How can a protein grip a surface that mixes charged, polar and greasy groups? Every polar group that gets covered gives up water and needs a new partner, while hydrocarbon needs a close fit. That was the problem posed by an ArsR family transcriptional regulator from Thermofilaceae, at a site made of strands, loops and the edges of helices. The binder was a nanobody, and every binding outcome here was predicted from computed structures, with nothing measured.

The target sequence, possibly a single domain, was: MRAGGSYSASDDIEEEFASLVPRRSQGYLRVFVFFVKKYLEDPSQAFSAYAVEKEVASVSRARPILDWLARKGYLKVVEAGPVTYYRLNTEKRIVRLILDLFKQS

The starting nanobody was: QVQLVESGGGLVQAGGSLRLSCGASGTISRFLFMGWYRQASGKQRELVASIFKDGNIDYADSVKGRFTISRDNAKNTVYLQMNSLKPEDTAVYYCKATTVSGGGASAYWGQGTQVTVSS

Predicted complex (target, then binder):
Amino acid sequence: MRAGGSYSASDDIEEEFASLVPRRSQGYLRVFVFFVKKYLEDPSQAFSAYAVEKEVASVSRARPILDWLARKGYLKVVEAGPVTYYRLNTEKRIVRLILDLFKQS
Amino acid sequence: QVQLVESGGGLVQAGGSLRLSCGASGTISRFLFMGWYRQASGKQRELVASIFKDGNIDYADSVKGRFTISRDNAKNTVYLQMNSLKPEDTAVYYCKATTVSGGGASAYWGQGTQVTVSS
């Protein structure tokens, strides 16, 4: 059990998915799972590319990944002034199913 | 800096309707998110309905088709029209707003308004 008050089954689920993804492609999975976990903490959260790069250690250039995930409908773009923010797209059915999977702990 | 004031709660019979309002006071430069959460006695607070700055709206499954969120941007006010109310909708309803400034987002909560639905 991890220090800090929780053991997270979501970390185990993430690593199971990561085992299916070639290492050079894992950045897409890691960014998507980051948004899933953040949504479960607080549905109101949105993140800039800079924030993603600081929070997801394996990703040094998040913008292409974020734009791709948004184009595929996994994220939505939320513009708030000059900075582009992204949030999880919960209108996409597969995203809702994945959220349910990560809620299991 | 931002203060949120909910109004419109009360006692209503099952099948009835209520409209909640959440007005923002103080200076708000940008809203990213406004939403309604509820907390029934002994339960966790849950998101009921939300609207992002881009107009995207989301509802909890338990209220879809019965509740409608809307926003008046000129007044910095969000509304929740609640129709076909059920006893299980009984809760304290909280308004939340999220703004973006500097390098991060700030969240603000109202004090809540009680909604009680009698059977």

Residues were numbered sequentially along each chain, without an antibody scheme. At the start, the binder's Phe33, Leu47 and Phe52 lay against a target loop containing Pro43 and Ser44, and its Lys96 paired with the target's Asp42. The binder's Leu32 and Val100 rested on the target's strands, and its Asn56 met polar groups nearby. Each mutant was built from, and compared with, the best design so far, which I will call the working design. All substitutions were in the binder.

The first mutant, Ile57Lys + Lys96His, was expected to hurt binding. Ile57 had no steady contact, but Lys96 had made a salt bridge to the target's Asp42 and a hydrogen bond to its Ser44. The mutant could not be placed with confidence. Histidine, shorter and mostly neutral, probably replaced lysine poorly, although either substitution could have been responsible.

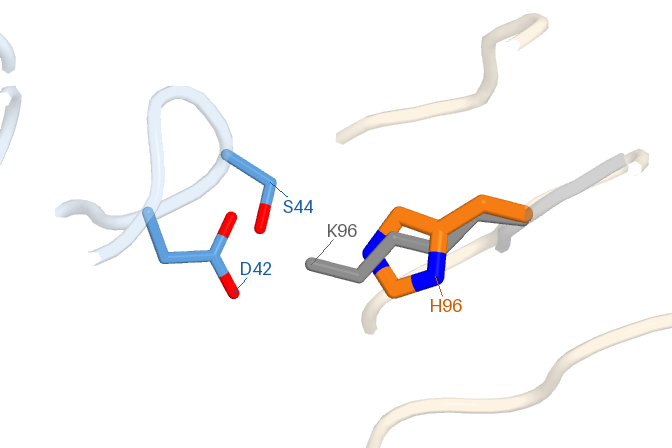
Lys96His is laid onto the earlier pose beside target Asp42 and Ser44, with the old side chain gray, the new one orange and target residues blue. Throughout, dashed lines are the polar contacts of just the one model drawn; a bond that most other predictions lack is treated as absent in the text.

Lys53Arg + Thr98Leu was also expected to hurt. In CDR2, Lys53 had grazed the target's Glu79, and in CDR3, Thr98 had grazed its Ser44. Leucine brought bulk and removed a hydroxyl beside a polar loop, but with no reliable pose, the cause remained open.

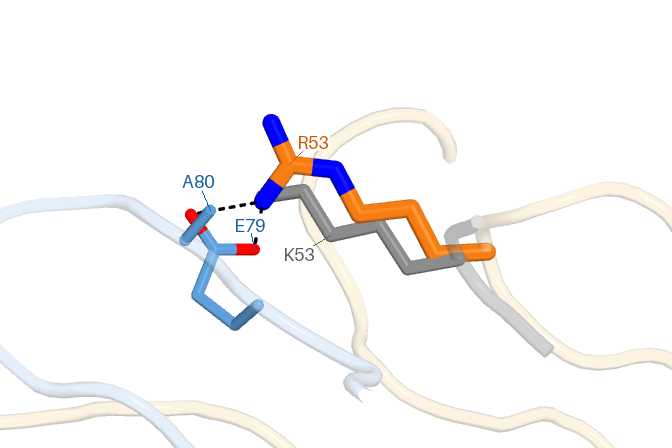
Lys53Arg is shown with target Glu79 and Ala80.

With Lys53Arg + Asn56Ser, little change was expected. Arg53 formed a salt bridge with the target's Glu79. Asn56 had hydrogen-bonded to the target's Arg87 and Glu91, whereas serine bonded to Lys76 and Arg87 and no longer packed against the latter. Since arginine was tolerated here, suspicion for the previous result shifted toward Leu98.

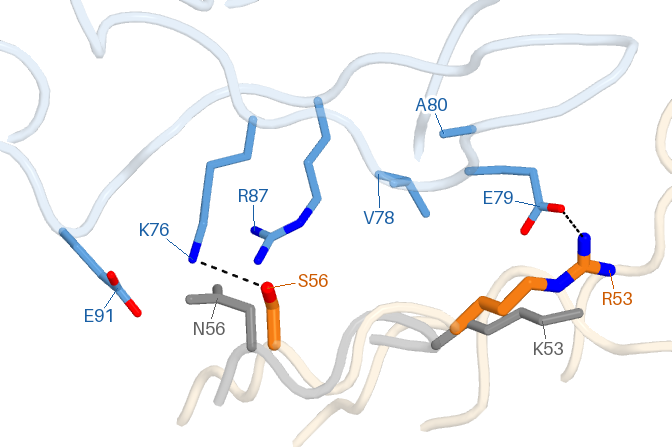
Asn56Ser and Lys53Arg are shown among target Lys76, Glu79, Arg87 and Glu91.

Arg30Ser + Phe52Ile was expected to hurt, and its pose was uncertain. Arg30 in CDR1 had no lasting partner, while the ring of Phe52 in CDR2 had lain against the target's Ser44 and Arg87. A flat aromatic face suits an arginine side chain, and branched isoleucine may have been a poor substitute.

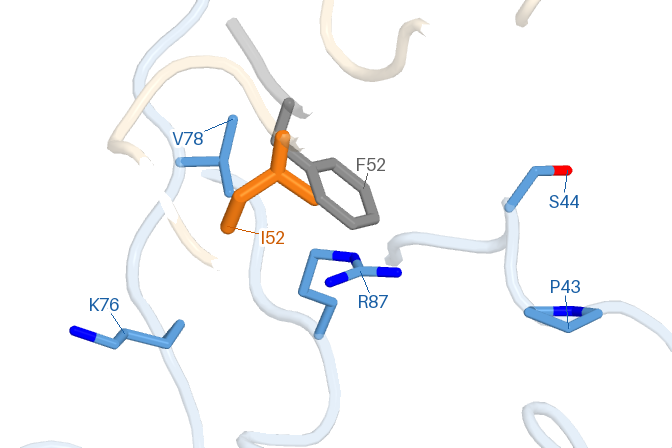
Phe52Ile is shown near target Ser44 and Arg87.

The prediction for Phe52Ser + Asp58Asn was likewise that it would hurt. Asp58 had only brushed the target's Tyr39 and Thr90, and again no dependable pose emerged. Both mutants lacking the ring at binder position 52 had lost ground, which suggested that it mattered, though neither tested it alone.

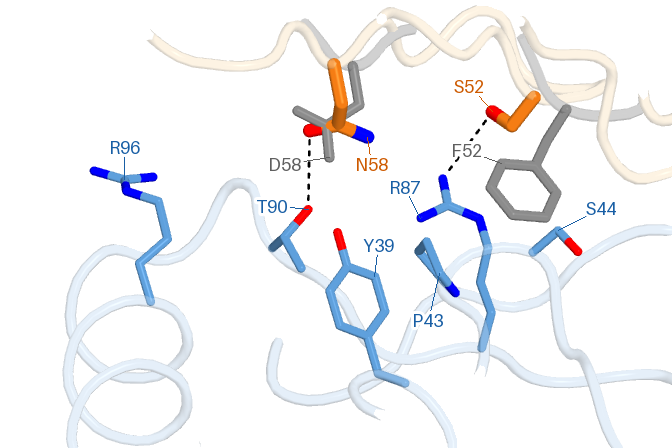
Phe52Ser and Asp58Asn are shown with target Tyr39, Ser44, Arg87 and Thr90.

Lys53Arg + Asp58Glu was expected to make no real difference. The longer Glu58 hydrogen-bonded to the target's Tyr39 and Thr90, while Arg53 only skimmed its Val78 and Glu79. The binder's Asp54 gained a salt bridge to the target's Lys76, and its Phe52 left Ser44. These new polar contacts brought no net gain, so the starting sequence remained the working design.

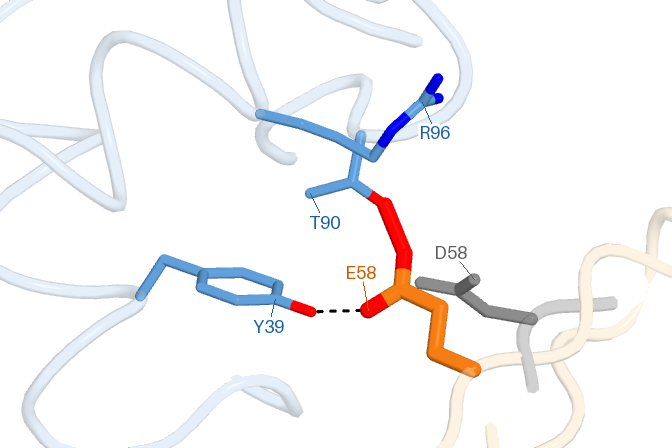
Asp58Glu is shown with target Tyr39 and Thr90.

Val100Leu + Gly102Arg, both in CDR3, was expected to help. Valine had touched the target's Tyr85, and leucine reached its Ala46 and Val78 as well. Arg102 lightly met the target's Pro82, Val83 and Tyr85, where glycine had no steady contact. Elsewhere, the binder's Asp54 paired with Lys76 and its Thr98 bonded to Ser44, while its Phe52 lost Ser44. Fuller coverage of the greasy patch was a plausible reason, although the substitutions were not separated. This became the working design.

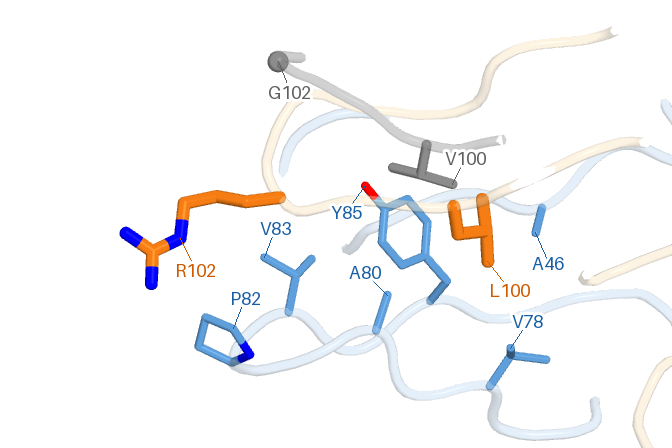
Val100Leu and Gly102Arg are shown against target Ala46, Val78, Pro82, Val83 and Tyr85.

Asp54Glu + Arg102Asn was expected to hurt. In CDR2, Asp54 had bridged the target's Lys76 and Arg87, but glutamate held only Arg87. Asn102 retained just a light touch on the target's Tyr85. Hydrogen bonds from the binder's Asp58 to Thr90, and from its Ser101 backbone to Tyr85, also disappeared. The longer acid may have fitted the basic pair less well, but the shorter residue at 102 could also have contributed.

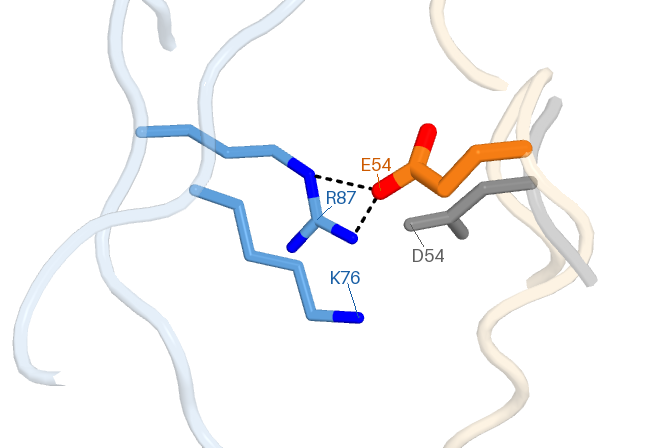
Asp54Glu is shown with target Lys76 and Arg87.

On its own, Leu32His in CDR1 was expected to help. Leucine had packed against the target's Val78, whereas histidine hydrogen-bonded to the backbone of its Ser44. The binder's Thr98 lost its own bond to that serine. A ring with polar nitrogens apparently suited this border between strand and loop better than plain hydrocarbon did. His32 joined the working design.

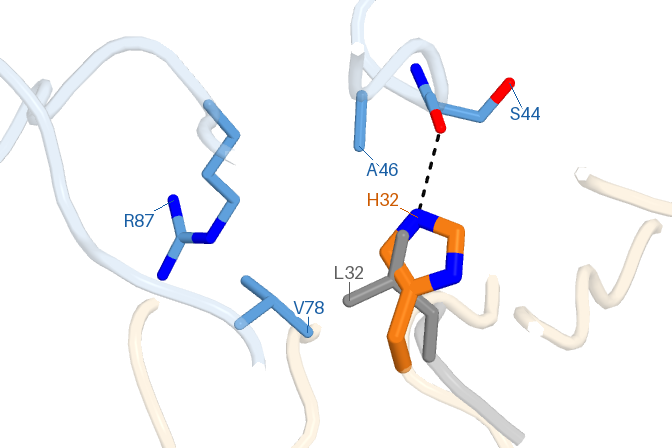
Leu32His is shown between target Ser44 and Val78.

Next came Phe31Met + Phe33Tyr, which was expected to help. Neither residue at binder position 31 had a steady contact, and Tyr33 covered the target's Pro43 and Ser44 just as phenylalanine had. The differences lay nearby: the binder's His32 settled onto Val78 and its Thr98 bonded to and packed against Ser44, while its Tyr37 lost a bond to Asp42. A small adjustment of CDR1 may have been responsible, but the contacts could not assign the credit. Both substitutions were carried forward.

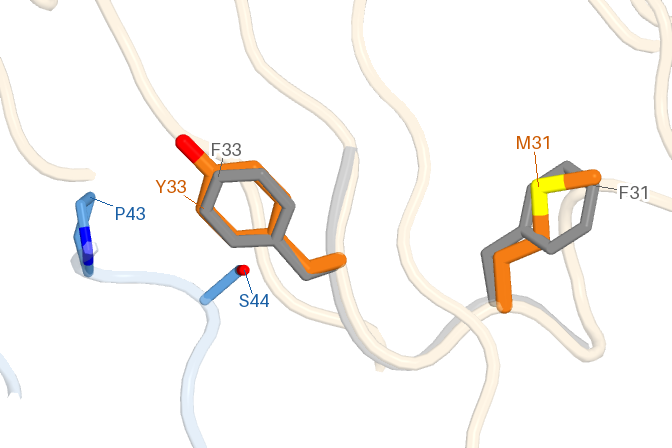
Phe33Tyr and Phe31Met are shown with target Pro43 and Ser44.

Asn56Ser alone was expected neither to help nor to hurt. Asparagine was by now hydrogen-bonded to the target's Thr90 and resting on its Glu91. Serine bonded instead to Lys76, Arg87 and Glu91. This polar corner seemed to offer alternative partners of similar value, and the working design kept asparagine.

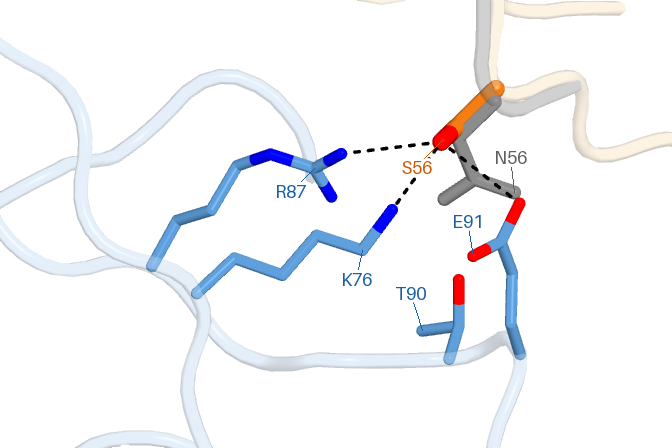
Asn56Ser is shown among target Lys76, Arg87, Thr90 and Glu91.

Ser50Arg + Asp58Phe was expected to hurt badly. Ser50 had sat just within reach of the target's Pro43, and Asp58 had been hydrogen-bonded to its Tyr39 and Thr90. The mutant had no trustworthy pose. Arginine may have crowded the loop, and phenylalanine could not replace the acid's bonds to those hydroxyls, so either was a plausible cause.

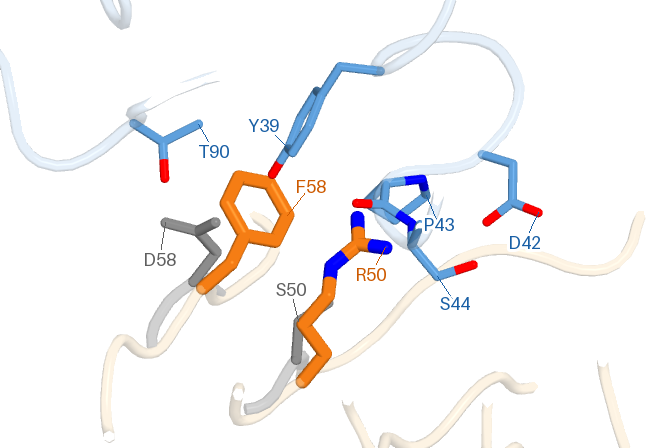
Asp58Phe and Ser50Arg are laid onto the earlier pose near target Tyr39, Pro43 and Thr90.

For Asn56Tyr, the expectation was that it would hurt. Like asparagine, tyrosine bonded to the target's Thr90 and packed on its Glu91, and it added packing and a backbone bond at Thr90. However, the binder's Asp58 lost its bond to that threonine. The ring may have displaced a useful neighbor, at a cost not recovered even though the binder's Asp61 no longer lay close to the target's like-charged Asp100.

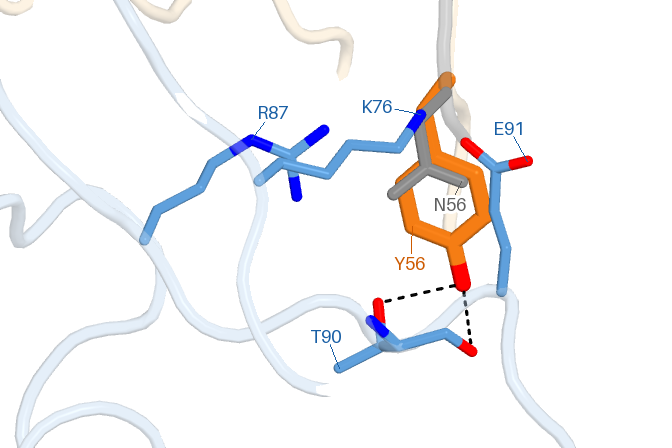
Asn56Tyr is shown with target Arg87, Thr90 and Glu91.

Lys96Arg left the expected binding about the same. Arginine reproduced lysine's salt bridge to the target's Asp42 and its hydrogen bond to Ser44. Together with the earlier histidine mutant, this suggested that a long, positive side chain was what counted. Lysine stayed.

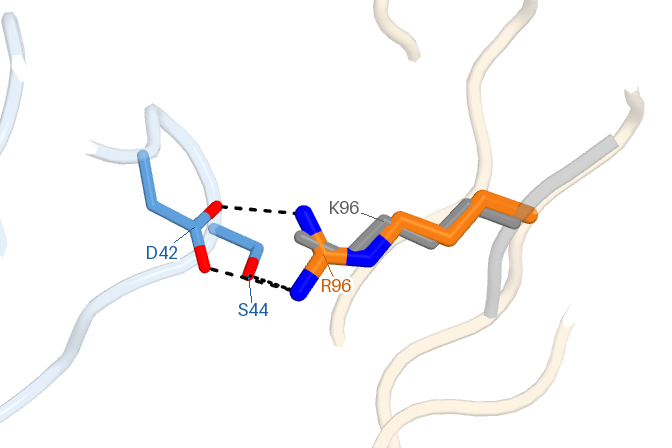
Lys96Arg is shown with target Asp42 and Ser44.

Tyr33Ala + Arg102Tyr was expected to hurt a great deal. Tyr102 packed on the target's Pro82 and Val83, as arginine had come to do. Ala33, however, gave up the target's Pro43 and scarcely reached its Ser44, and the binder's Thr98 stopped packing there too. A few contacts returned elsewhere, but losing the aromatic cover over this loop was the likelier explanation.

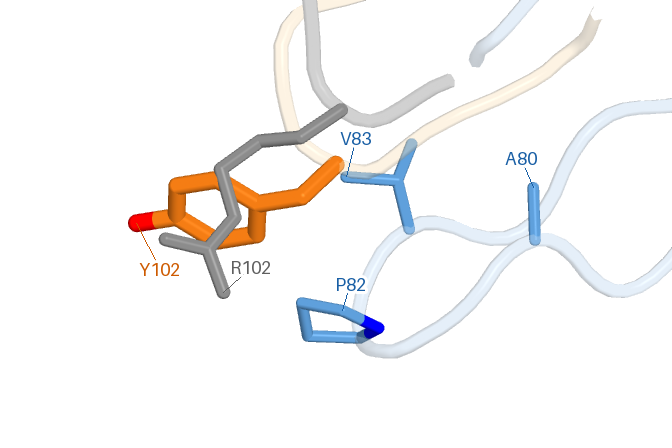
Arg102Tyr is shown with target Ala80, Pro82 and Val83.

The single substitution Asp54Phe was expected to hurt severely. Aspartate's salt bridges to the target's Lys76 and Arg87 vanished, phenylalanine found no steady partner, and the binder's Thr98 lost its packing on Ser44. This isolated position 54 as important, most likely because its carboxylate answered the neighboring positive charges.

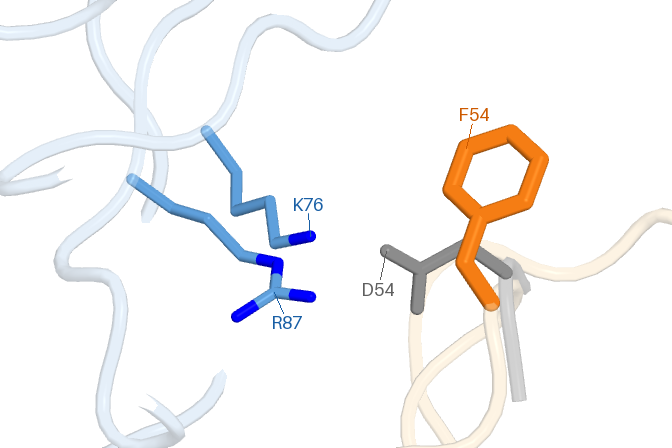
Asp54Phe is shown with target Lys76 and Arg87.

No appreciable change was expected from Arg102Gln. Glutamine lay against the target's Pro82 and Val83 just as arginine did. The positive charge therefore seemed dispensable, with the body of the side chain supplying the contact. The working design retained arginine.

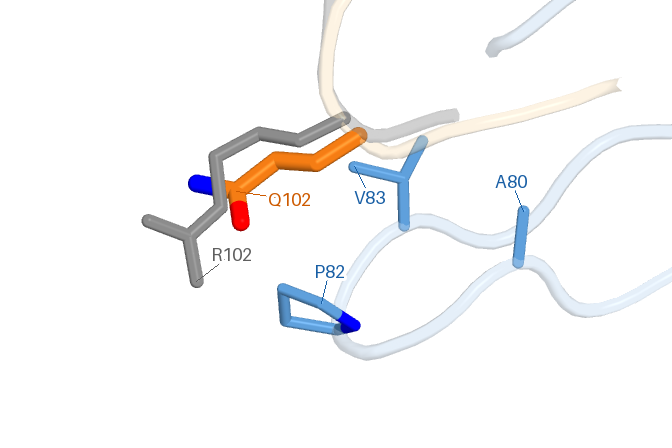
Arg102Gln is shown with target Ala80, Pro82 and Val83.

Tyr33Lys + Asp54Arg was expected to hurt greatly, and no convincing pose was found. It removed the ring that had covered the target's Pro43 and Ser44, and put a positive charge where aspartate had paired with its Lys76 and Arg87. Lost packing and charge repulsion could both have contributed.

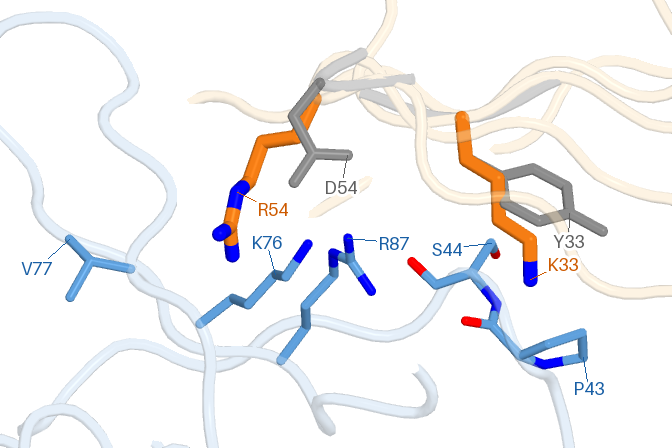
Tyr33Lys and Asp54Arg are laid onto the earlier pose with target Pro43, Ser44, Lys76 and Arg87.

The best design overall carried Phe31Met + Leu32His + Phe33Tyr + Val100Leu + Gly102Arg. It was predicted to bind far better than the start, with a confidently modelled interface.

Its sequence was: QVQLVESGGGLVQAGGSLRLSCGASGTISRMHYMGWYRQASGKQRELVASIFKDGNIDYADSVKGRFTISRDNAKNTVYLQMNSLKPEDTAVYYCKATTLSRGGASAYWGQGTQVTVSS

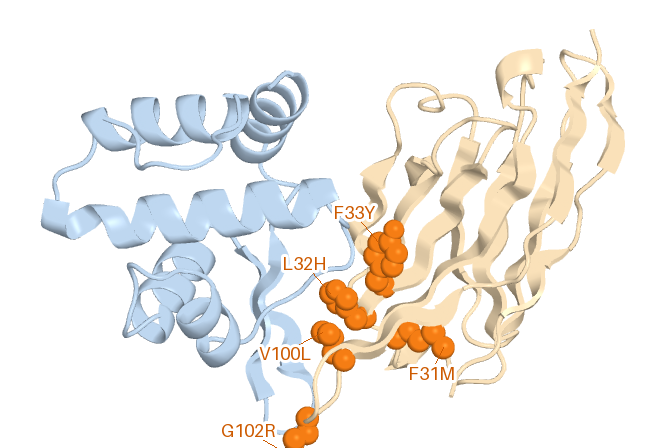
The final complex is shown with the target pale blue, the binder pale orange and the side chains that differ from the start as orange spheres.

So what did this target want? Around its Asp42, Pro43 and Ser44, the predictions favored a binder with lysine or arginine at 96, an aromatic ring at 33 and a hydrogen-bonding histidine at 32, supported by the small, polar Thr98. Against its Lys76 and Arg87, they favored aspartate at binder position 54, with Phe52 alongside. Over its greasy strand surface, the preferred design placed leucine at 100 and a fairly long side chain at 102, charged or not, while the CDR3 backbone bonded to the target's Tyr85. Near its Tyr39, Thr90 and Glu91, the predictions favored asparagine or serine at binder position 56 and an acid at 58.

The clearest things to avoid, by these predictions, were losing the binder's acid at 54 and placing a bulky ring at 56. Removing its rings at 33 or 52, or enlarging 50 or 98, also looked unfavorable, though only in paired substitutions. Extra polar contacts often brought no predicted gain, so each was best judged together with what happened to its neighbors.